The target is D-aminoacyl-tRNA deacylase (GEK1) from Arabidopsis thaliana.

Target sequence: MVTLIVATTADPASINPAAALLAMPGWTAGPILPPDIKSFSNKQTRVIQHDRSIVKEDDLDLRWEEATGEVVDEVIFLSRHTAVSNRPALTVHPIGVLHLKDGESPPQGGKPGWAALPSTRIGPWFRLLKKMAEAHGLVPEFEITLEATHHGPITNKPTMFLEIGSTEEYWKRQDAAQVMALLMWEGLGLGGSEEVGKWKSETGKRKVLLGIGGGHYAPRHMDIALKDDIWVGHLLSGYSLPMEDPTQTKTTPGENYIGGNWRQSIKAAFEATKASFPGGEILAHLDHKSFKGWQKKAITEFLAEESINVGKPNDFT

Starting nanobody, numbered sequentially: EVQLVESGGGLVQPGGSLRLSCAASGFTFSDYEMSWVRQAPGKGLEWVATIYTGGGSTDYVDSVKGRFTISRDNAKKSLYLQMNSLRAEDTAVYYCARVSEDYGSGYYGMDVRGQGTLVTVSS

Every structure and binding change described here is computed, not measured.

## Mutant 1

The starting nanobody has no reliably predicted placement on the target. What does Arg98Glu + Tyr103Leu, in its CDR3 loop, do?

Result: It ranks just as poorly, still without a reliable placement. The start remains the working design.

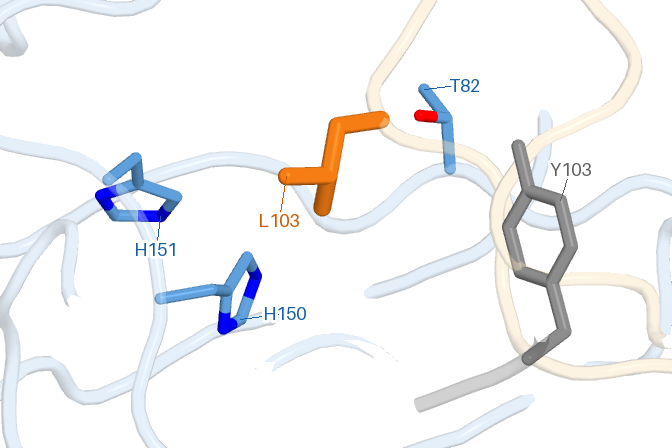
Tyr103Leu near target Thr82, His150 and His151, binders overlaid, with the old side chain gray, the new orange and target residues blue. Each close-up shows one of several predicted models, with close polar atoms joined by dashes; some don't hold up in repeat predictions, and the text doesn't count them.

## Mutant 2

What about Asp31Ser + Tyr103Phe + Gly104Trp, spanning CDR1 and CDR3?

Result: The ranking is equally poor and the placement still uncertain, but this becomes the working design.

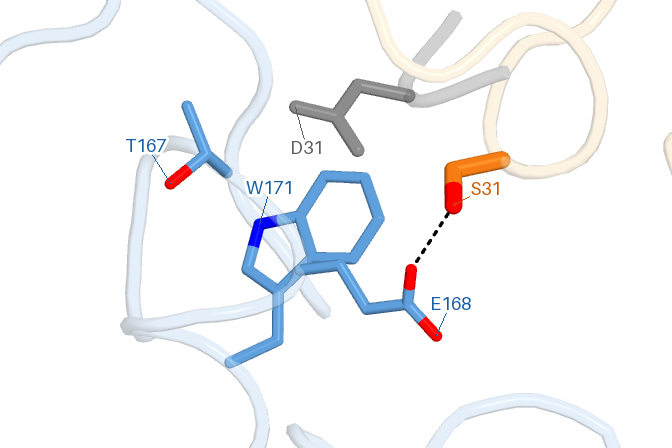
Asp31Ser near target Thr167, Glu168 and Trp171.

## Mutant 3

Binder Phe103 has no dependable contacts. Does enlarging its ring with Phe103Trp matter?

Result: Predicted binding stays just as poor, with no contacts to interpret. Phenylalanine stays.

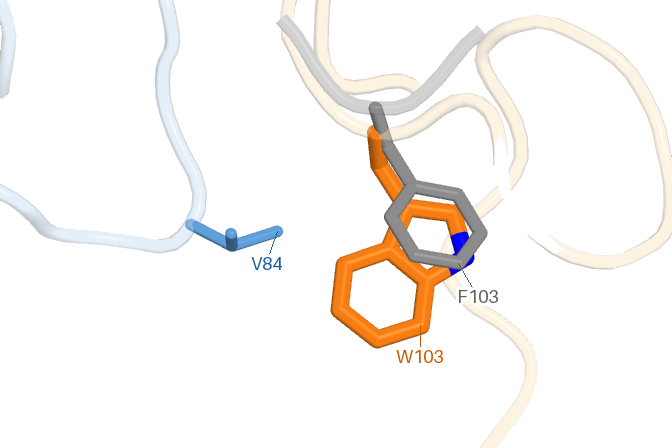
Phe103Trp near target Val84.

## Mutant 4

Binder Trp104 also lacks dependable contacts. How does Trp104Asp, a small acid for a bulky ring, fare?

Result: It ranks far better and is kept. The nanobody now docks clearly, with Asp104 against target Gly215 and His216, hydrogen bonding to the latter's backbone. A short hydrogen-bond acceptor probably suits this spot.

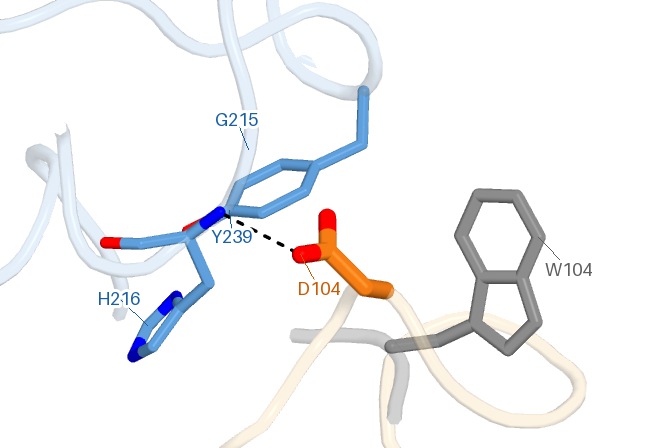
Trp104Asp near target Gly215, His216 and Tyr239, binders overlaid.

## Mutant 5

Binder Ser31 hydrogen bonds with target Arg80 and Glu168 and touches Trp171. Binder Val99 meets target Gln108, and Asp104 holds target His216. What follows from Ser31Tyr + Val99Ile + Asp104Trp?

Result: Predicted binding is far weaker and docking becomes uncertain, so the set is dropped. Losing Asp104 is a plausible cause, though not isolated here.

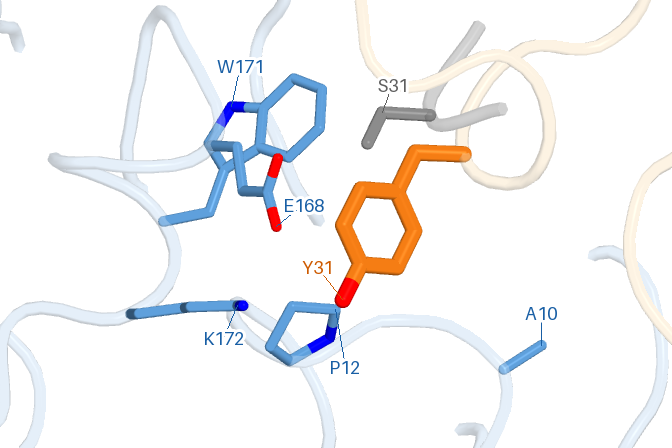
Ser31Tyr near target Ala10, Glu168 and Trp171.

## Mutant 6

In CDR3, Glu101 contacts target His81, Thr82, His151 and His216, while Asp104 meets target Gly215 and His216. How does Glu101Asp + Asp104Trp compare?

Result: It ranks far worse, lacks a clear placement and is discarded. Trp104 again accompanies uncertain docking, although shortening Glu101 may contribute.

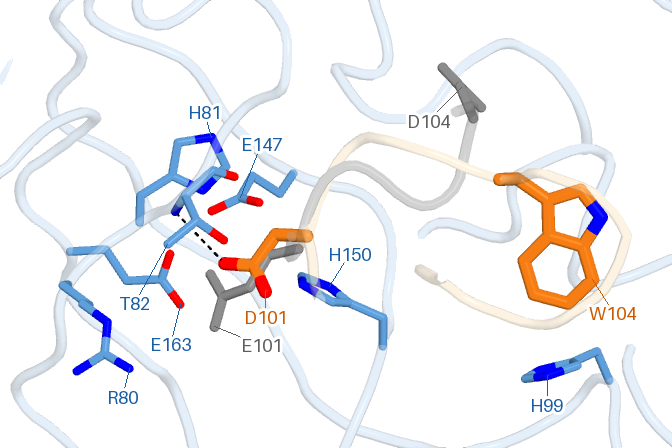
Glu101Asp + Asp104Trp near target His81, Thr82 and His150.

## Mutant 7

Gly56 in CDR2 has no steady partner, Val99 touches target Gln108, and Phe103 lies against target His99, Gln108, His150 and Tyr239. What does Gly56Ser + Val99Met + Phe103Trp do?

Result: The ranking is about level, and the working design stands. Ser56 stays free, Met99 still meets Gln108, and Trp103 adds a hydrogen bond to it. Contacts lost by binder Ser105 and Tyr108 may offset that gain.

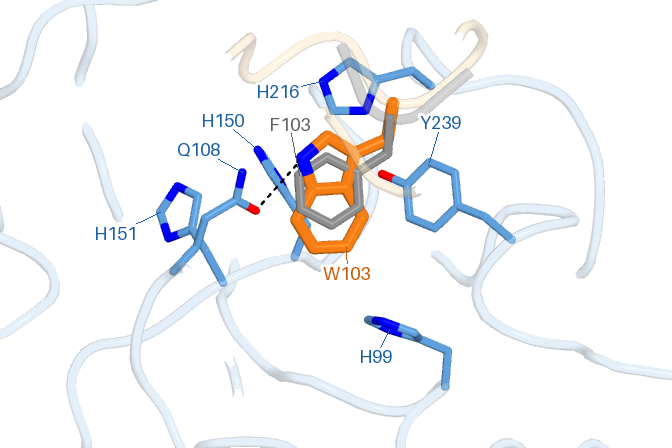
Phe103Trp near target His99, Gln108, His150 and Tyr239.

## Mutant 8

Ser57 in CDR2 makes no lasting contact. What happens when Ser57Glu adds a charge?

Result: The mutation is expected to hurt and is not kept. The glutamate forms a salt bridge with target Arg52 and a hydrogen bond to the Ser53 backbone, but approaches the target's own Glu57. Repulsion or the cost of shedding water may outweigh the new bonds.

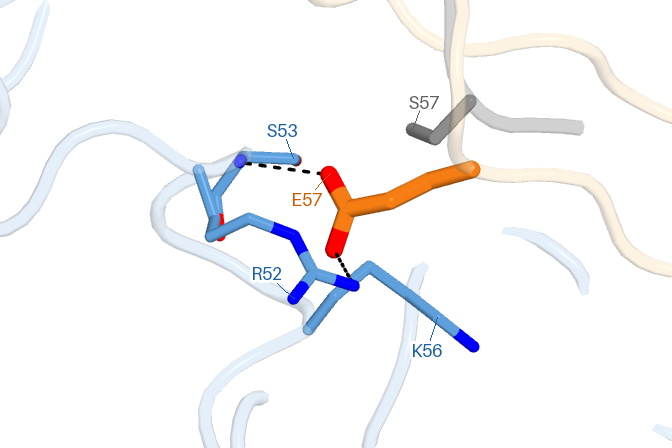
Ser57Glu near target Arg52, Ser53 and Lys56.

## Mutant 9

Tyr108 in CDR3 rests on target His99 and Tyr239, and its backbone bonds to Gln108. How does Tyr108Ser fare?

Result: Predicted binding is far weaker, so tyrosine stays. Serine hydrogen bonds to His99 but gives up the ring's packing, and binder Ser31, Tyr32 and Glu101 lose contacts too. The ring probably braces the wider interface.

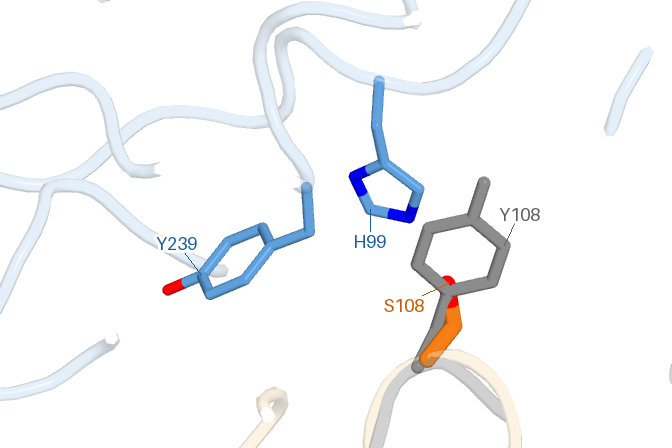
Tyr108Ser near target His99 and Tyr239.

## Mutant 10

In CDR3, Ser100 touches target Thr82 and Ser105 touches target Val84. What comes of Ser100Thr + Ser105Tyr?

Result: The pair ranks better and joins the working design. Both keep their partners, while binder Asp102 gains hydrogen bonds to target Tyr217 and the Val84 backbone. Larger side chains may settle the loop, but neither mutation can be credited alone.

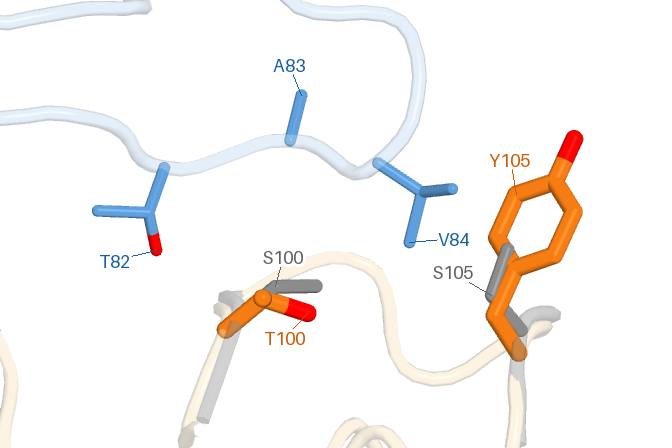
Ser100Thr + Ser105Tyr near target Thr82, Ala83 and Val84.

## Mutant 11

Binder Ser57 remains free, and Phe103 contacts target Gln108, His150 and Tyr239. Where does Ser57Glu + Phe103Trp rank?

Result: It ranks about the same and is not adopted. Binder Glu57 pairs with target Arg52, and Trp103 hydrogen bonds to target Gln108. Binder Asp102 loses its new bonds, however, perhaps cancelling the gains.

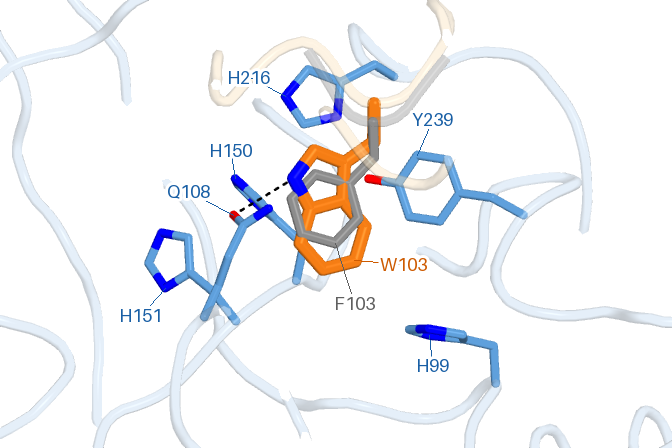
Phe103Trp near target Gln108, His150, His151 and Tyr239.

## Mutant 12

Thr50 in CDR2 only grazes target Pro107, and Val99 meets target Gln108. What does Thr50Val + Val99Met change?

Result: Predicted binding is stronger, and both mutations carry forward. Val50 sits against Pro107, Met99 retains Gln108, and binder Phe103 regains target His99. Replacing a hydroxyl with a methyl plausibly suits the nonpolar proline ring, though methionine may also contribute.

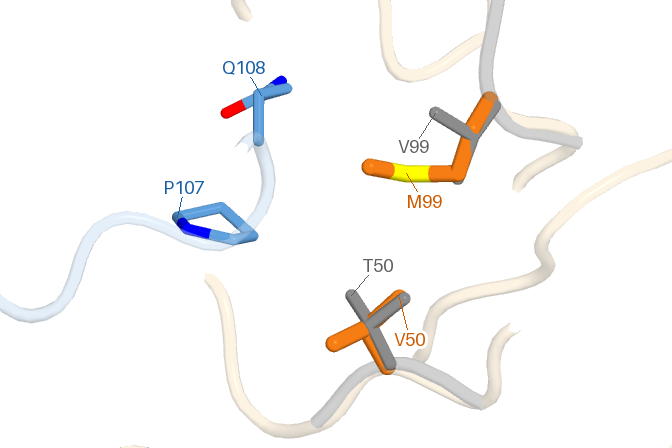
Thr50Val + Val99Met near target Pro107 and Gln108.

## Mutant 13

Binder Glu101 hydrogen bonds to target His81 and His150 but lies near the acidic Glu147 and Glu163. What if Glu101Gln removes its charge?

Result: It ranks far worse, so glutamate stays. Glutamine keeps His81 but loses His150, and binder Asp102 loses its bonds to target Val84 and Tyr217. A carboxylate seems to suit these histidines despite the nearby acids.

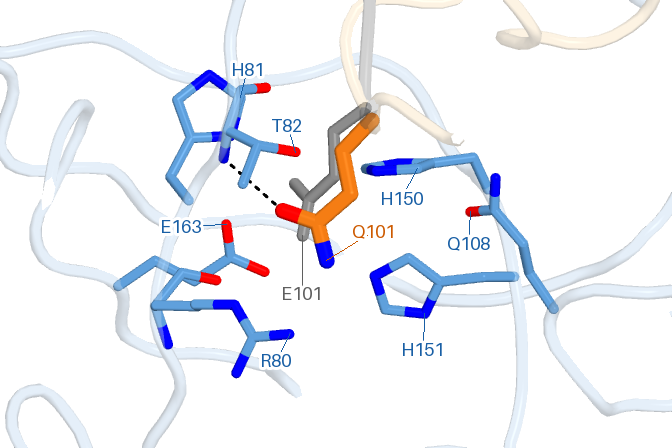
Glu101Gln near target His81, His150, His151 and Glu163.

## Mutant 14

Binder Ser31 touches target Trp171 and bonds through its backbone to Arg80. How does Ser31Asn compare?

Result: It is expected to hurt greatly and is dropped. Docking becomes too uncertain for contacts to explain why, though space here may be tight.

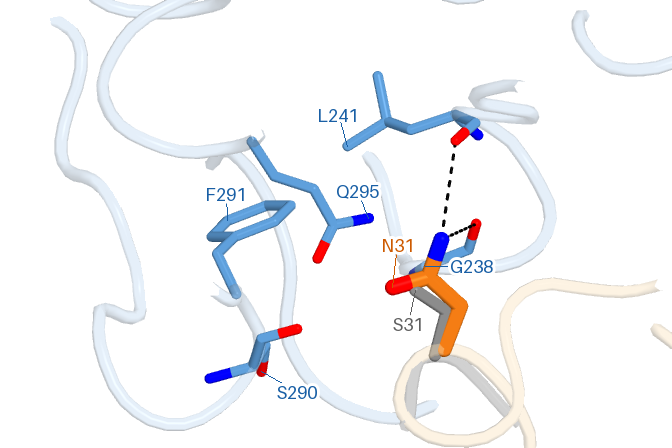
Ser31Asn near target Gly238, Leu241 and Phe291, binders overlaid.

## Mutant 15

Binder Ser57 still has no steady partner. What does Ser57Glu do in the present working design?

Result: Predicted binding is far weaker, with no trustworthy placement to suggest a cause. Serine stays.

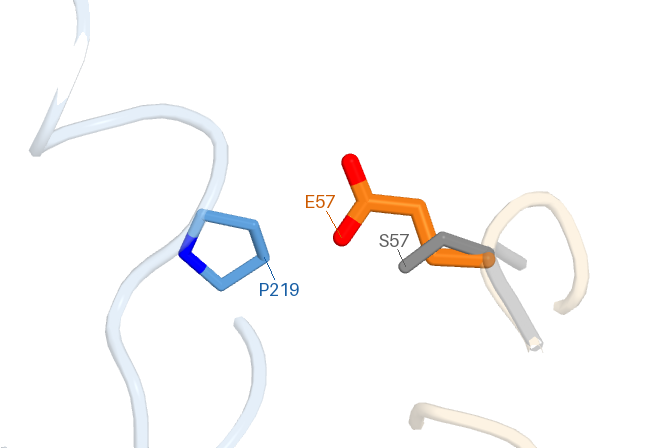
Ser57Glu near target Pro219, binders overlaid.

## Mutant 16

Binder Phe103 sits among target His99, Gln108, His150 and Tyr239. How does Phe103Trp fare alone here?

Result: It ranks far worse and is set aside. Tryptophan leaves these partners for target Val84, and binder Glu101, Asp102 and Asp104 lose contacts. Since this ring fits in mutants 7 and 11, its accommodation probably depends on the rest of the binder.

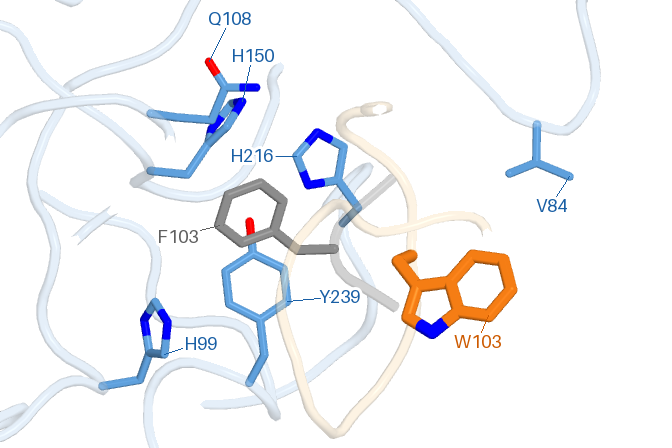
Phe103Trp near target Val84, His99, His150 and Tyr239.

## What the predictions favor

The best design is mutant 12, which ranks far better than the start and has a confidently predicted interface. It carries Asp31Ser + Thr50Val + Val99Met + Ser100Thr + Tyr103Phe + Gly104Asp + Ser105Tyr.

Final sequence: EVQLVESGGGLVQPGGSLRLSCAASGFTFSSYEMSWVRQAPGKGLEWVAVIYTGGGSTDYVDSVKGRFTISRDNAKKSLYLQMNSLRAEDTAVYYCARMTEDFDYGYYGMDVRGQGTLVTVSS

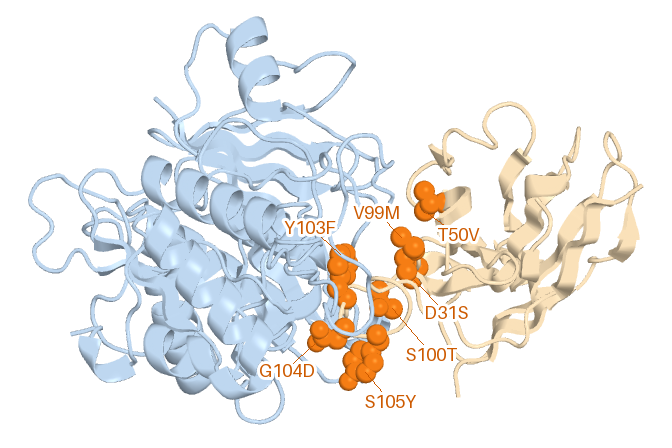
The final complex, target pale blue and binder pale orange, with side chains that differ from the start as orange spheres.

The predictions favor an interface carried by a CDR3 that mixes acids with aromatic rings. Binder Asp104 bonds to the target's His216 backbone, Glu101 to target His81 and His150, and Asp102 to target Val84 and Tyr217. Binder Phe103 and Tyr108 cover target His99 and Tyr239.

Around this core, they favor a small serine at binder position 31, beside target Trp171. Nonpolar Val50 and Met99 are expected to help as a pair against target Pro107 and Gln108, as are Thr100 and Tyr105 against target Thr82 and Val84.

They disfavor tryptophan at binder position 104, neutralizing Glu101, removing the Tyr108 ring and enlarging Ser31. Ser57Glu and Phe103Trp range from no gain to far weaker predicted binding, so an added salt bridge or hydrogen bond needs weighing against what the rest of the interface gives up.